# Changing a minibinder against a DinB-like domain-containing protein from Spirochaetota

Target sequence: MDTAEKTNCIKTFKDAIEPLLAAVQATPGAALDFRPPLADAWTIREHLAHFLHADIFACTRIGLCIAQPGATLFVWDEAAWNRSIDPKSISADQTIEAIRHIRAVAAALAQGAIGQDWDSLFAQHPKRGKLTLAAVLDIYRDHADFHLKYIQRNQAAFRPA

Starting binder sequence: RHPLIEELGMTEEQAEEADKYLKYIHPEVEEKMRKFFEENKDKMPRDEVIAQIMERYGHLVFNQ

Structure prediction before any mutation:
């Protein structure tokens, strides 16, 4: 990848959270805890809490690609985290701010590596195999777009009495 | 394209959207989708089966 491609990769990763966070901020408090009438569906608050958990791991994975090329990624159980950690233990506003700061730090770590050979900066995922730094950034860009889709679905489904 | 697209008989519109995220699918979620499809394919129209699969399991697809 040349410098322009790396810069765009970092930018799209960093910017991808903004539509998701805006959608959460636009959600009335009563709608945050609305659960669609489907088995295993998540509330908006649960999607937001999950996104924070995921971004914590994303930041560490980006760091591992740079600092410990070839390291094996820790795979975590997302459902266990959602069941065991109360999504209300941190307010929605504080969760939004945490995500902004974590994403900014993760982007800065990648920016600090802009001059390196990104094909040599990678980690090993136990199920998906080799993930380069660029692949990790793209995964977590797509992860933001994915959860935005489900947040918007819940917003559309919510109807006060 | 992910094998589930053909196995479930998704339309091109369904496939284009699903293919964006199925590359990240958890193996356990993939198996749940197949099981639901097999249990329900003869009980309702295929488009309805696929719609229910995506509503039940769609948010669980993304394997990190």
């Amino acid at each position: 990848m040349d410098t322009a491609e790396k810069t765009n990769c970092i930018k799209t990763f960093k910017d991808a959270i903004e539509p998701l966070l805006a959608a959460v901020q636009a959600t009335p408090g009563a709608a945050l805890d609305f659960r669609p009438p489907l088995a295993d569906a998540w509330t908006i608050r649960e999607h937001l809490a999950h996104f924070l958990h995921a971004d914590i791991f994303a930041c560490t994975r980006i760091g591992l690609c740079i600092a410990q090329p070839g390291a094996t990624l820790f795979v975590w159980d997302e459902a266990a985290w959602n069941r065991s950690i109360d999504p209300k233990s941190i307010s929605a506003d504080q969760t939004i701010e945490a995500i902004r700061h974590i994403r900014a730090v993760a982007a800065a770590l990648a920016q600090g590596a802009i001059g390196q050979d990104w094909d040599s900066l990678f980690a090993q995922h136990p199920k998906r195999g080799k993930l380069t730094l660029a692949a990790v950034l793209d995964i977590y860009r797509d992860h933001a777009d994915f959860h935005l889709k489900y947040i918007q679905r819940n917003q559309a489904a919510f109807r006060p009495a | 394209r992910h094998p589930l697209i053909e196995e479930l008989g998704m339309t091109e519109e369904q496939a284009e959207e699903a293919d964006k995220y199925l590359k990240y699918i958890h193996p356990e979620v993939e198996e749940k989708m197949r099981k639901f499809f097999e249990e329900n394919k003869d009980k309702m129209p295929r488009d309805e089966v696929i719609a229910q699969i995506m509503e039940r399991y769609g948010h669980l697809v993304f394997n990190q």

All structures and effects described here were computed, and none was confirmed by experiment.

## Q64R

The first variant changed Q64, the binder's C-terminal residue, to arginine. The glutamine side chain had hydrogen-bonded to target H50, E78, Y140 and H143 and rested against A54, while its backbone bonded to R61, E78 and H125.

Compared with the template (the best design so far, here the starting binder), Q64R was computed to be about neutral for binding. The binder shifted on the target, and the arginine gave up the side-chain hydrogen bonds for a salt bridge with target D77, keeping backbone bonds to R61 and H125. Gains and losses may have balanced, and the template was retained.

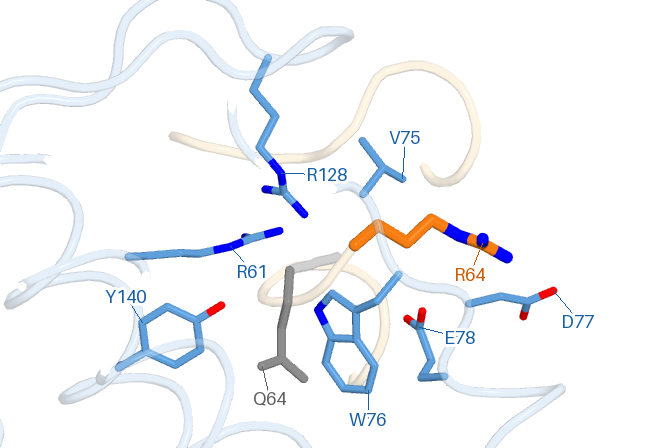
Q64R, with the old side chain in gray, the new one in orange, and target residues including R61, D77, E78 and Y140 in blue. In every panel, a dashed line is a polar contact in that particular model; only those that persist from model to model count as bonds in the text.

## E55L

Binder E55, in the fourth helix, lay against target L38. This variant replaced it with leucine, which is similar in size but uncharged and hydrophobic.

Predicted engagement of the target waned, and the change was dropped. The complex could not be modelled reliably, so no new contacts could be assigned. Pairing two leucines might seem attractive, but the result suggested that the glutamate's polar, acidic character mattered more than nonpolar contact with L38.

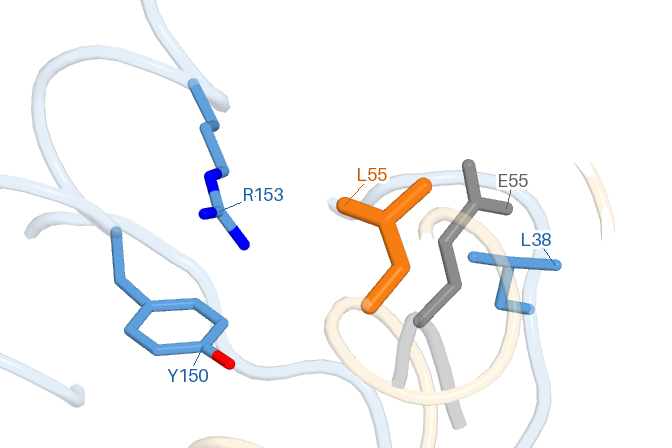
E55L with target L38, Y150 and R153.

## F62L

Binder F62, also in the fourth helix, sat against target I139, D142, H143 and F146. Leucine kept the position hydrophobic while removing the aromatic ring.

F62L left the modelled hold on the target looser than the template's, with no dependable placement of the binder. A smaller, branched side chain probably could not cover these four residues as a flat ring did. Phenylalanine stayed.

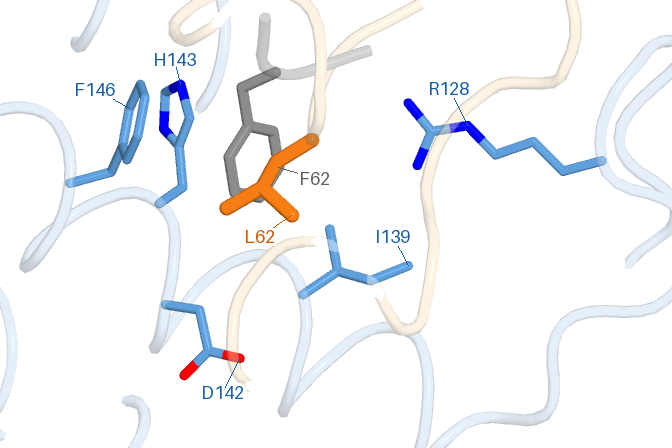
F62L with target I139, D142, H143 and F146.

## H59S

Binder H59 hydrogen-bonded to target W42 and the backbone of D40, and it packed against both of them as well as H47 and Y150. It was changed to the much smaller serine.

The prediction for H59S was that binding fell sharply, and the variant was discarded. Its bound arrangement was too uncertain to interpret. Histidine offers a flat packing surface and two polar nitrogens, and serine's short hydroxyl side chain was unlikely to replace either the bulk or the reach.

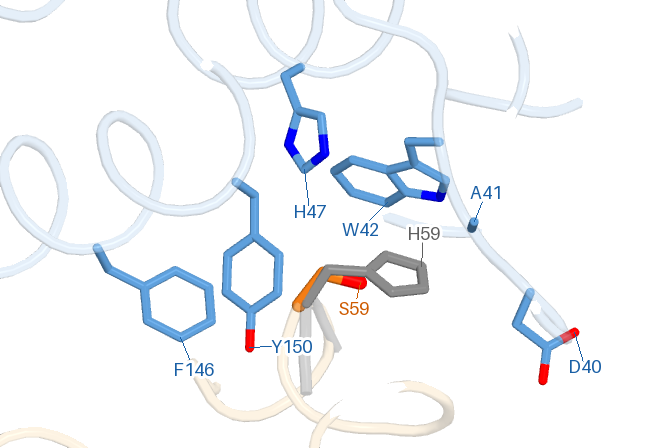
H59S with target D40, W42, H47 and Y150.

## Y24W

Y24, in a binder loop, lay against target R128, I139 and D142 and hydrogen-bonded to D142. Tryptophan offered a larger ring system without the hydroxyl group.

According to the model, Y24W probably lowered affinity for the target, so tyrosine was kept. No trustworthy complex emerged. The indole may have been too broad for the site, or the hydroxyl may have been missed, and this one change could not separate the two explanations.

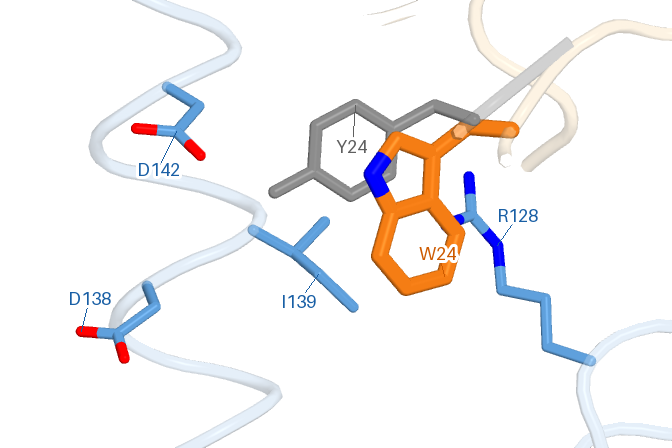
Y24W with target R128, D138, I139 and D142.

## Q64H

This variant returned to binder Q64 and its hydrogen bonds with target H50, E78, Y140 and H143. The replacement was histidine, which can likewise donate and accept such bonds.

The computed effect on binding was essentially flat, and the template stood. Histidine preserved the bonds to target H50, Y140 and H143 and all three backbone bonds. It lost the side-chain bond to E78 but packed against that residue and W76. It thus appeared to do much the same job as glutamine.

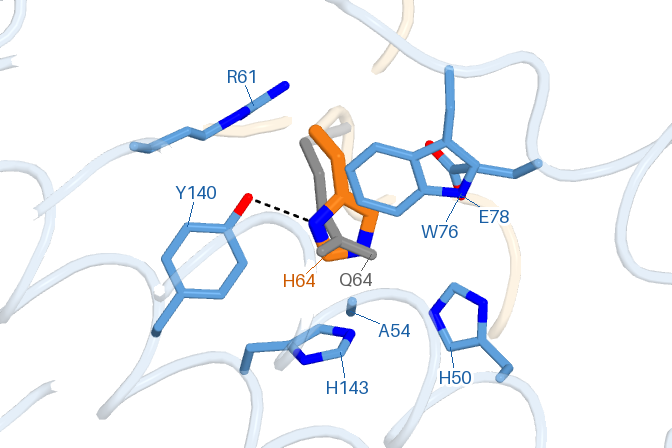
Q64H with target H50, W76, E78, Y140 and H143.

## F62V

Binder F62, whose ring met target I139, D142, H143 and F146, was next changed to valine, a short side chain that branches close to the backbone.

Engagement of the target was predicted to weaken greatly, and the variant was rejected without yielding a reliable structure. The loss exceeded that seen with leucine, consistent with a site that suffered more as the side chain shrank. Valine's poor helix-forming tendency may also have contributed.

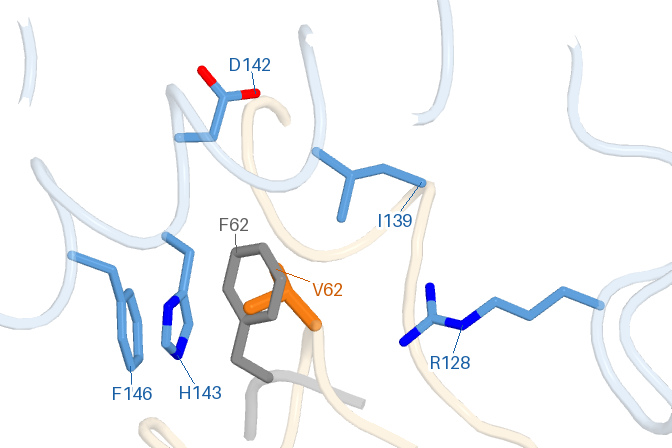
F62V with target R128, I139, D142, H143 and F146.

## F62Y

Tyrosine at binder position 62 retained the ring that contacted target I139, D142, H143 and F146, and added a hydroxyl at its tip.

The change loosened the predicted grip on the target and was not adopted. Once again the binder could not be placed with confidence. The hydroxyl may have lacked room, or been shielded from water without finding a partner. Together, the three substitutions suggested a close fit to phenylalanine in both size and polarity.

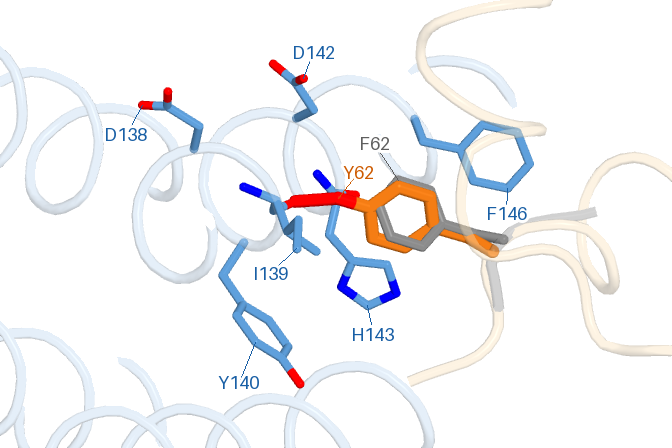
F62Y with target I139, Y140, D142, H143 and F146.

## H26D

H26, in a binder loop, only grazed target E78. It was changed to aspartate, which is shorter and negatively charged.

Here the prediction was that binding rose, and H26D became the template. The binder settled into a different position, with D26 against target K127 and binder E28 forming a salt bridge to the same lysine. Binder Y21 gained contact with target D142, while Y24 left D142 and met A135, and E55 lost contact with target L38. A compact polar residue may have suited the approach to K127. With so much movement, however, the gain could not be assigned to one contact.

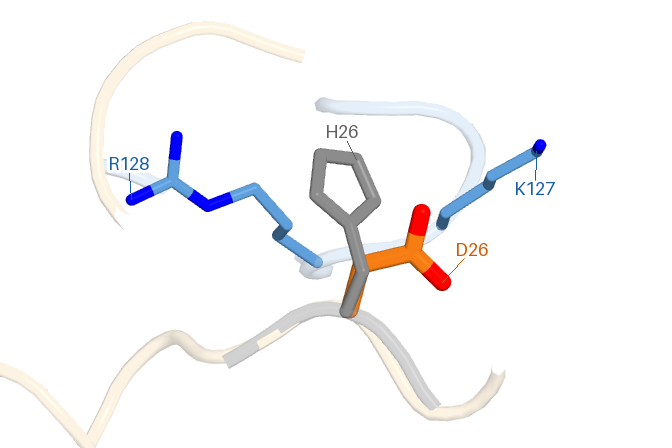
H26D with target K127 and R128, the old binder being laid onto the new pose.

## Q64I

In the new template, binder Q64 bonded to target R61 and H125 through its backbone, and its earlier side-chain bonds were gone. This variant substituted the hydrophobic isoleucine.

The model indicated that Q64I probably left affinity about the same, and glutamine remained. Isoleucine kept the backbone bond to target R61 and packed against R128 and I139. The binder moved again, restoring the bond from its Y24 to target D142 but parting its D26 and E28 from K127. The new interactions apparently just compensated for those lost.

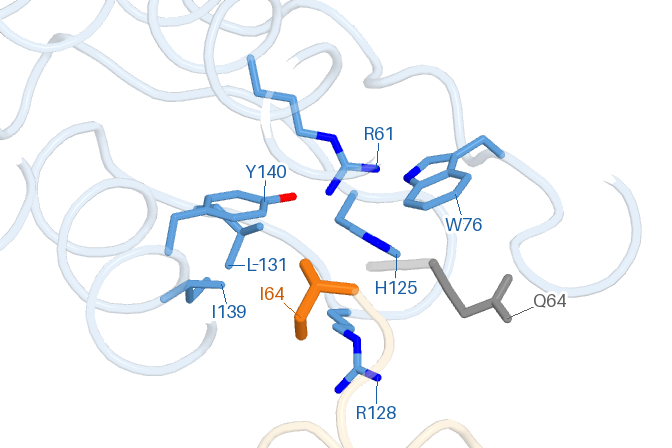
Q64I with target R61, H125, R128 and I139.

## Q52M

Binder Q52, in the fourth helix, made only marginal contact with target A39. Methionine replaced its polar amide with a flexible, nonpolar side chain.

Relative to the template, Q52M was computed to favor binding, and it was carried forward. The methionine had no consistent contact with the target, so the contacts did not explain the gain. An effect on the binder's own helix was one possibility.

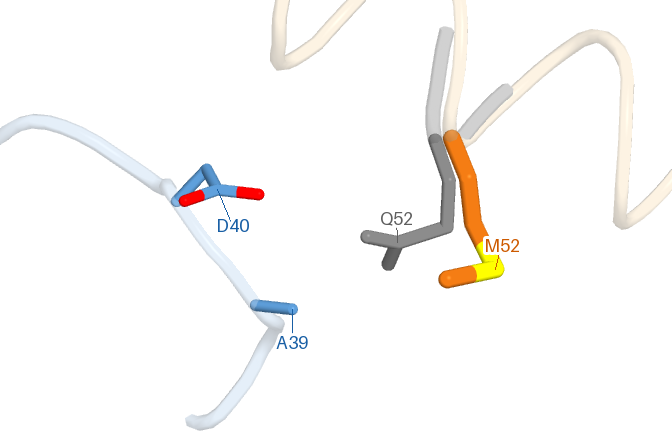
Q52M with target A39 and D40.

## K20M

K20, in the binder's second helix, rested against target D142. Changing it to methionine preserved a long side chain but removed the positive charge.

Modelled engagement of the target declined, and lysine was retained. The methionine scarcely reached target R141 and D142. Although the lysine had not formed a salt bridge, its charge may have helped keep it beside the acidic D142, an attraction that methionine could not supply.

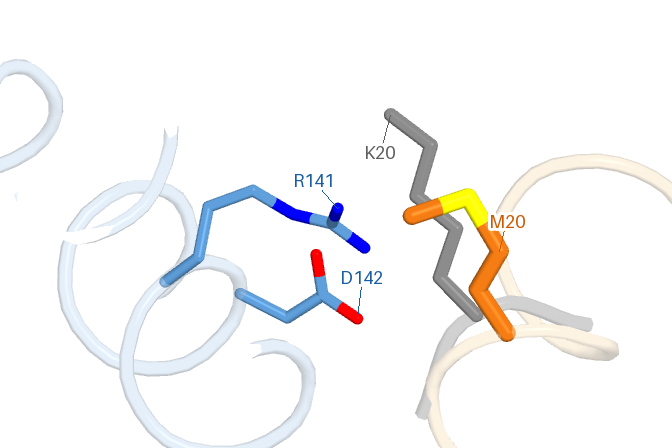
K20M with target R141 and D142.

## E55D

By this stage, binder E55 packed against target D40, A41 and Y150 and formed a salt bridge with R153. Aspartate shortened the side chain by one carbon while keeping its charge.

E55D left the predicted hold on the target much as it was, and the template did not change. The aspartate maintained the salt bridge and the packing against Y150, and it traded contact with D40 and A41 for hydrogen bonds to Y150. Taken with the earlier leucine variant, this suggested that an acidic group mattered more here than side-chain length.

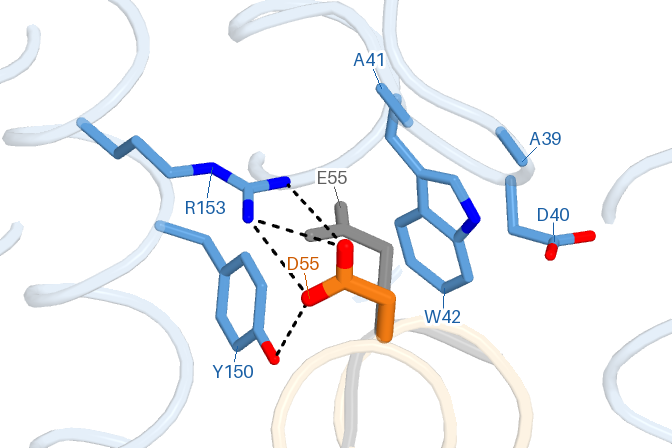
E55D with target D40, A41, Y150 and R153.

## M54W

Binder M54, in the fourth helix, only brushed target F146 and Y150. It was changed to tryptophan, a much larger and more rigid residue.

The computed verdict for M54W was that binding went up, and this variant became the template. Yet tryptophan also made only glancing contact with F146 and Y150. It might have steadied the binder's own packing near these aromatic residues, but the target contacts offered no clear explanation.

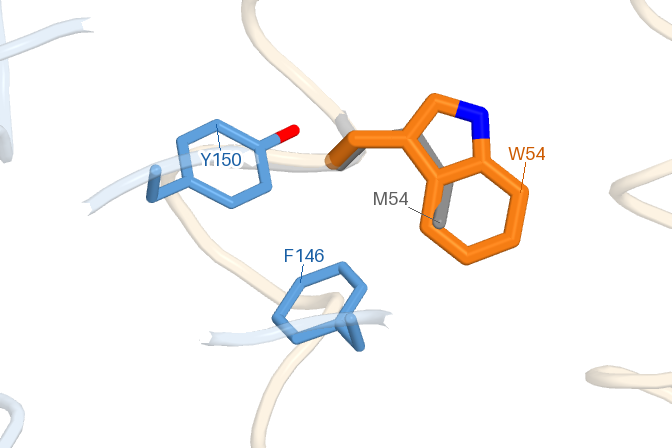
M54W with target F146 and Y150.

## V61Q

Binder V61 hydrogen-bonded to target R128 through its backbone. Glutamine replaced its small hydrophobic side chain with a longer, polar one.

By the model's estimate, V61Q probably reduced affinity, and it was set aside. The bond to R128 survived, and the backbones of binder F62 and N63 even gained bonds to target Y140 and R61, respectively. These contacts did not account for the loss, although valine may have helped support the shape of the binder's end.

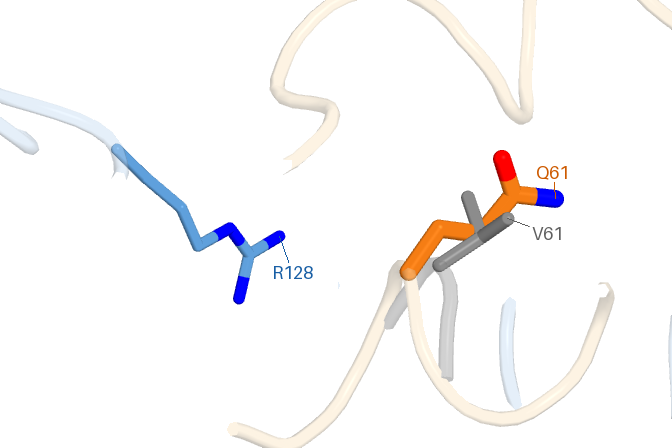
V61Q with target R128.

## D26N

Binder D26 lay against target K127. Asparagine offered nearly the same size and shape without the negative charge.

Computed binding was about level with the template's, so aspartate stayed. The asparagine still packed against K127. Meanwhile, binder Q64 gained hydrogen bonds to target E78 and the backbone of W76 and lost its bond to R61. A negative charge at position 26 therefore seemed dispensable, at least when the compact shape was preserved.

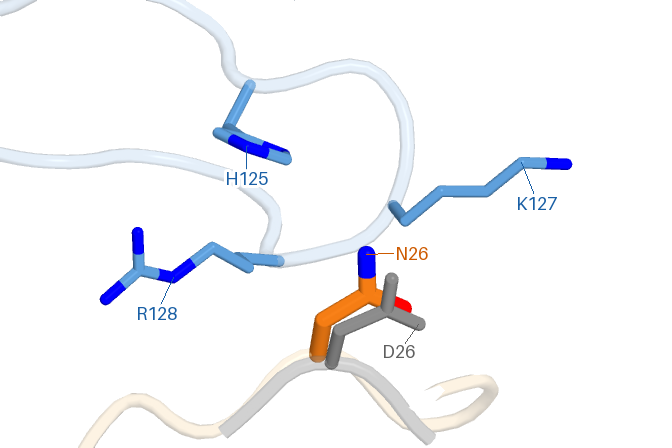
D26N with target H125, K127 and R128.

## Q64N

Binder Q64 now used its backbone to bond with target R61, H125 and the backbone of W76. Asparagine kept the side-chain amide but brought it one carbon closer to the main chain.

Predicted engagement of the target strengthened, and Q64N joined the template. All three backbone bonds persisted, and the side chain added hydrogen bonds to target H125 and R128, although binder F62 lost a backbone bond to R128. The shorter amide probably reached these partners without displacing the terminus. Arginine, histidine and isoleucine, tested on earlier templates, had each exchanged some contacts for others with no net benefit.

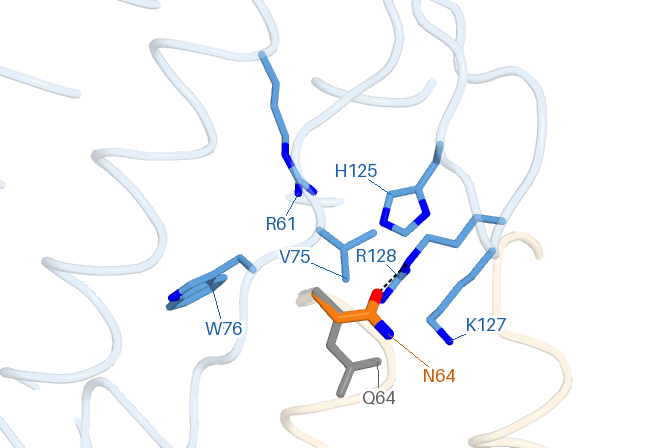
Q64N with target R61, W76, H125 and R128.

## G58D

Binder G58, in the fourth helix, had only slight contact with target F146. Aspartate introduced a charged side chain where there had been none.

G58D made the modelled hold on the target far looser, and glycine was kept. The aspartate formed a salt bridge with target R153 and hydrogen bonds with Y150, but the binder shifted. Among other rearrangements, its K20 and Y21 lost contact with target D142, and its Y24 left L131. Making room for the side chain probably disturbed the wider interface, at a cost that attractive local bonds could not repay.

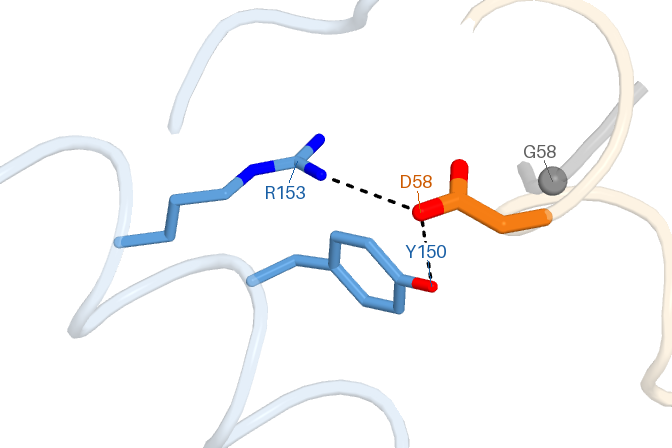
G58D with target Y150 and R153, the old binder being laid onto the new pose.

## D26E

Binder D26, which rested against target K127, was changed to glutamate, keeping the charge and adding one carbon.

Binding was predicted to go down, and the change was not kept. Glutamate contacted both K127 and R128, and binder Y24 gained hydrogen bonds to target D142 and the backbone of D138. However, Y24 left target L131 and A135, binder K20 left D142, and binder K23 came close to the like-charged target R141. Since asparagine had been tolerated and histidine had fared less well than aspartate, a short side chain seemed more important here than charge.

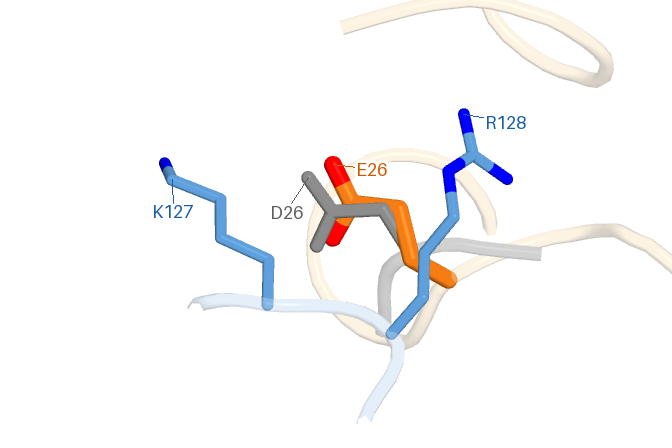
D26E with target K127 and R128.

## The resulting design

The best design combined H26D, Q52M, M54W and Q64N. It was predicted to bind far better than the starting binder, and its interface was modelled with confidence.

Final binder sequence: RHPLIEELGMTEEQAEEADKYLKYIDPEVEEKMRKFFEENKDKMPRDEVIAMIWERYGHLVFNN

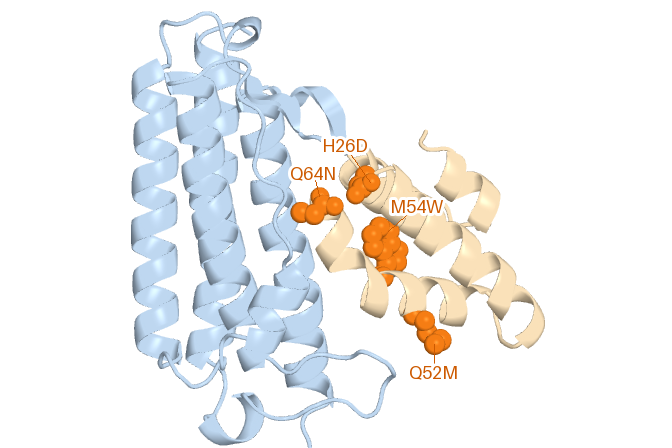
The whole final complex, with the target in pale blue, the binder in pale orange, and the side chains that differ from the start as orange spheres.

## What the target favored

The predictions placed much of the interface on the binder's fourth helix and tail. They favored phenylalanine at 62, against target I139, D142, H143 and F146, and histidine at 59, which finally lay against target W42 and E78. They also favored an acid at 55 near target R153, glycine at 58 and valine at 61. Position 64 tolerated varied side chains but did best with the short amide of asparagine, bonding to target H125 and R128.

Elsewhere, the predictions favored lysine at 20 beside target D142, tyrosine at 24 against target L131, A135 and I139, and a short polar residue at 26 beside target K127. Methionine at 52 and tryptophan at 54 helped for reasons the contacts did not reveal. Binder E17, Y21, E28, R56, L60 and N63 also contacted the target, but they were never varied.

The predictions argued against shrinking the side chains at 59 or 62, adding a hydroxyl at 62, enlarging those at 24 or 26, or replacing the charges at 20 and 55 with hydrophobic groups. They also warned against placing aspartate at 58, where a new salt bridge came with a displaced binder and much weaker predicted binding.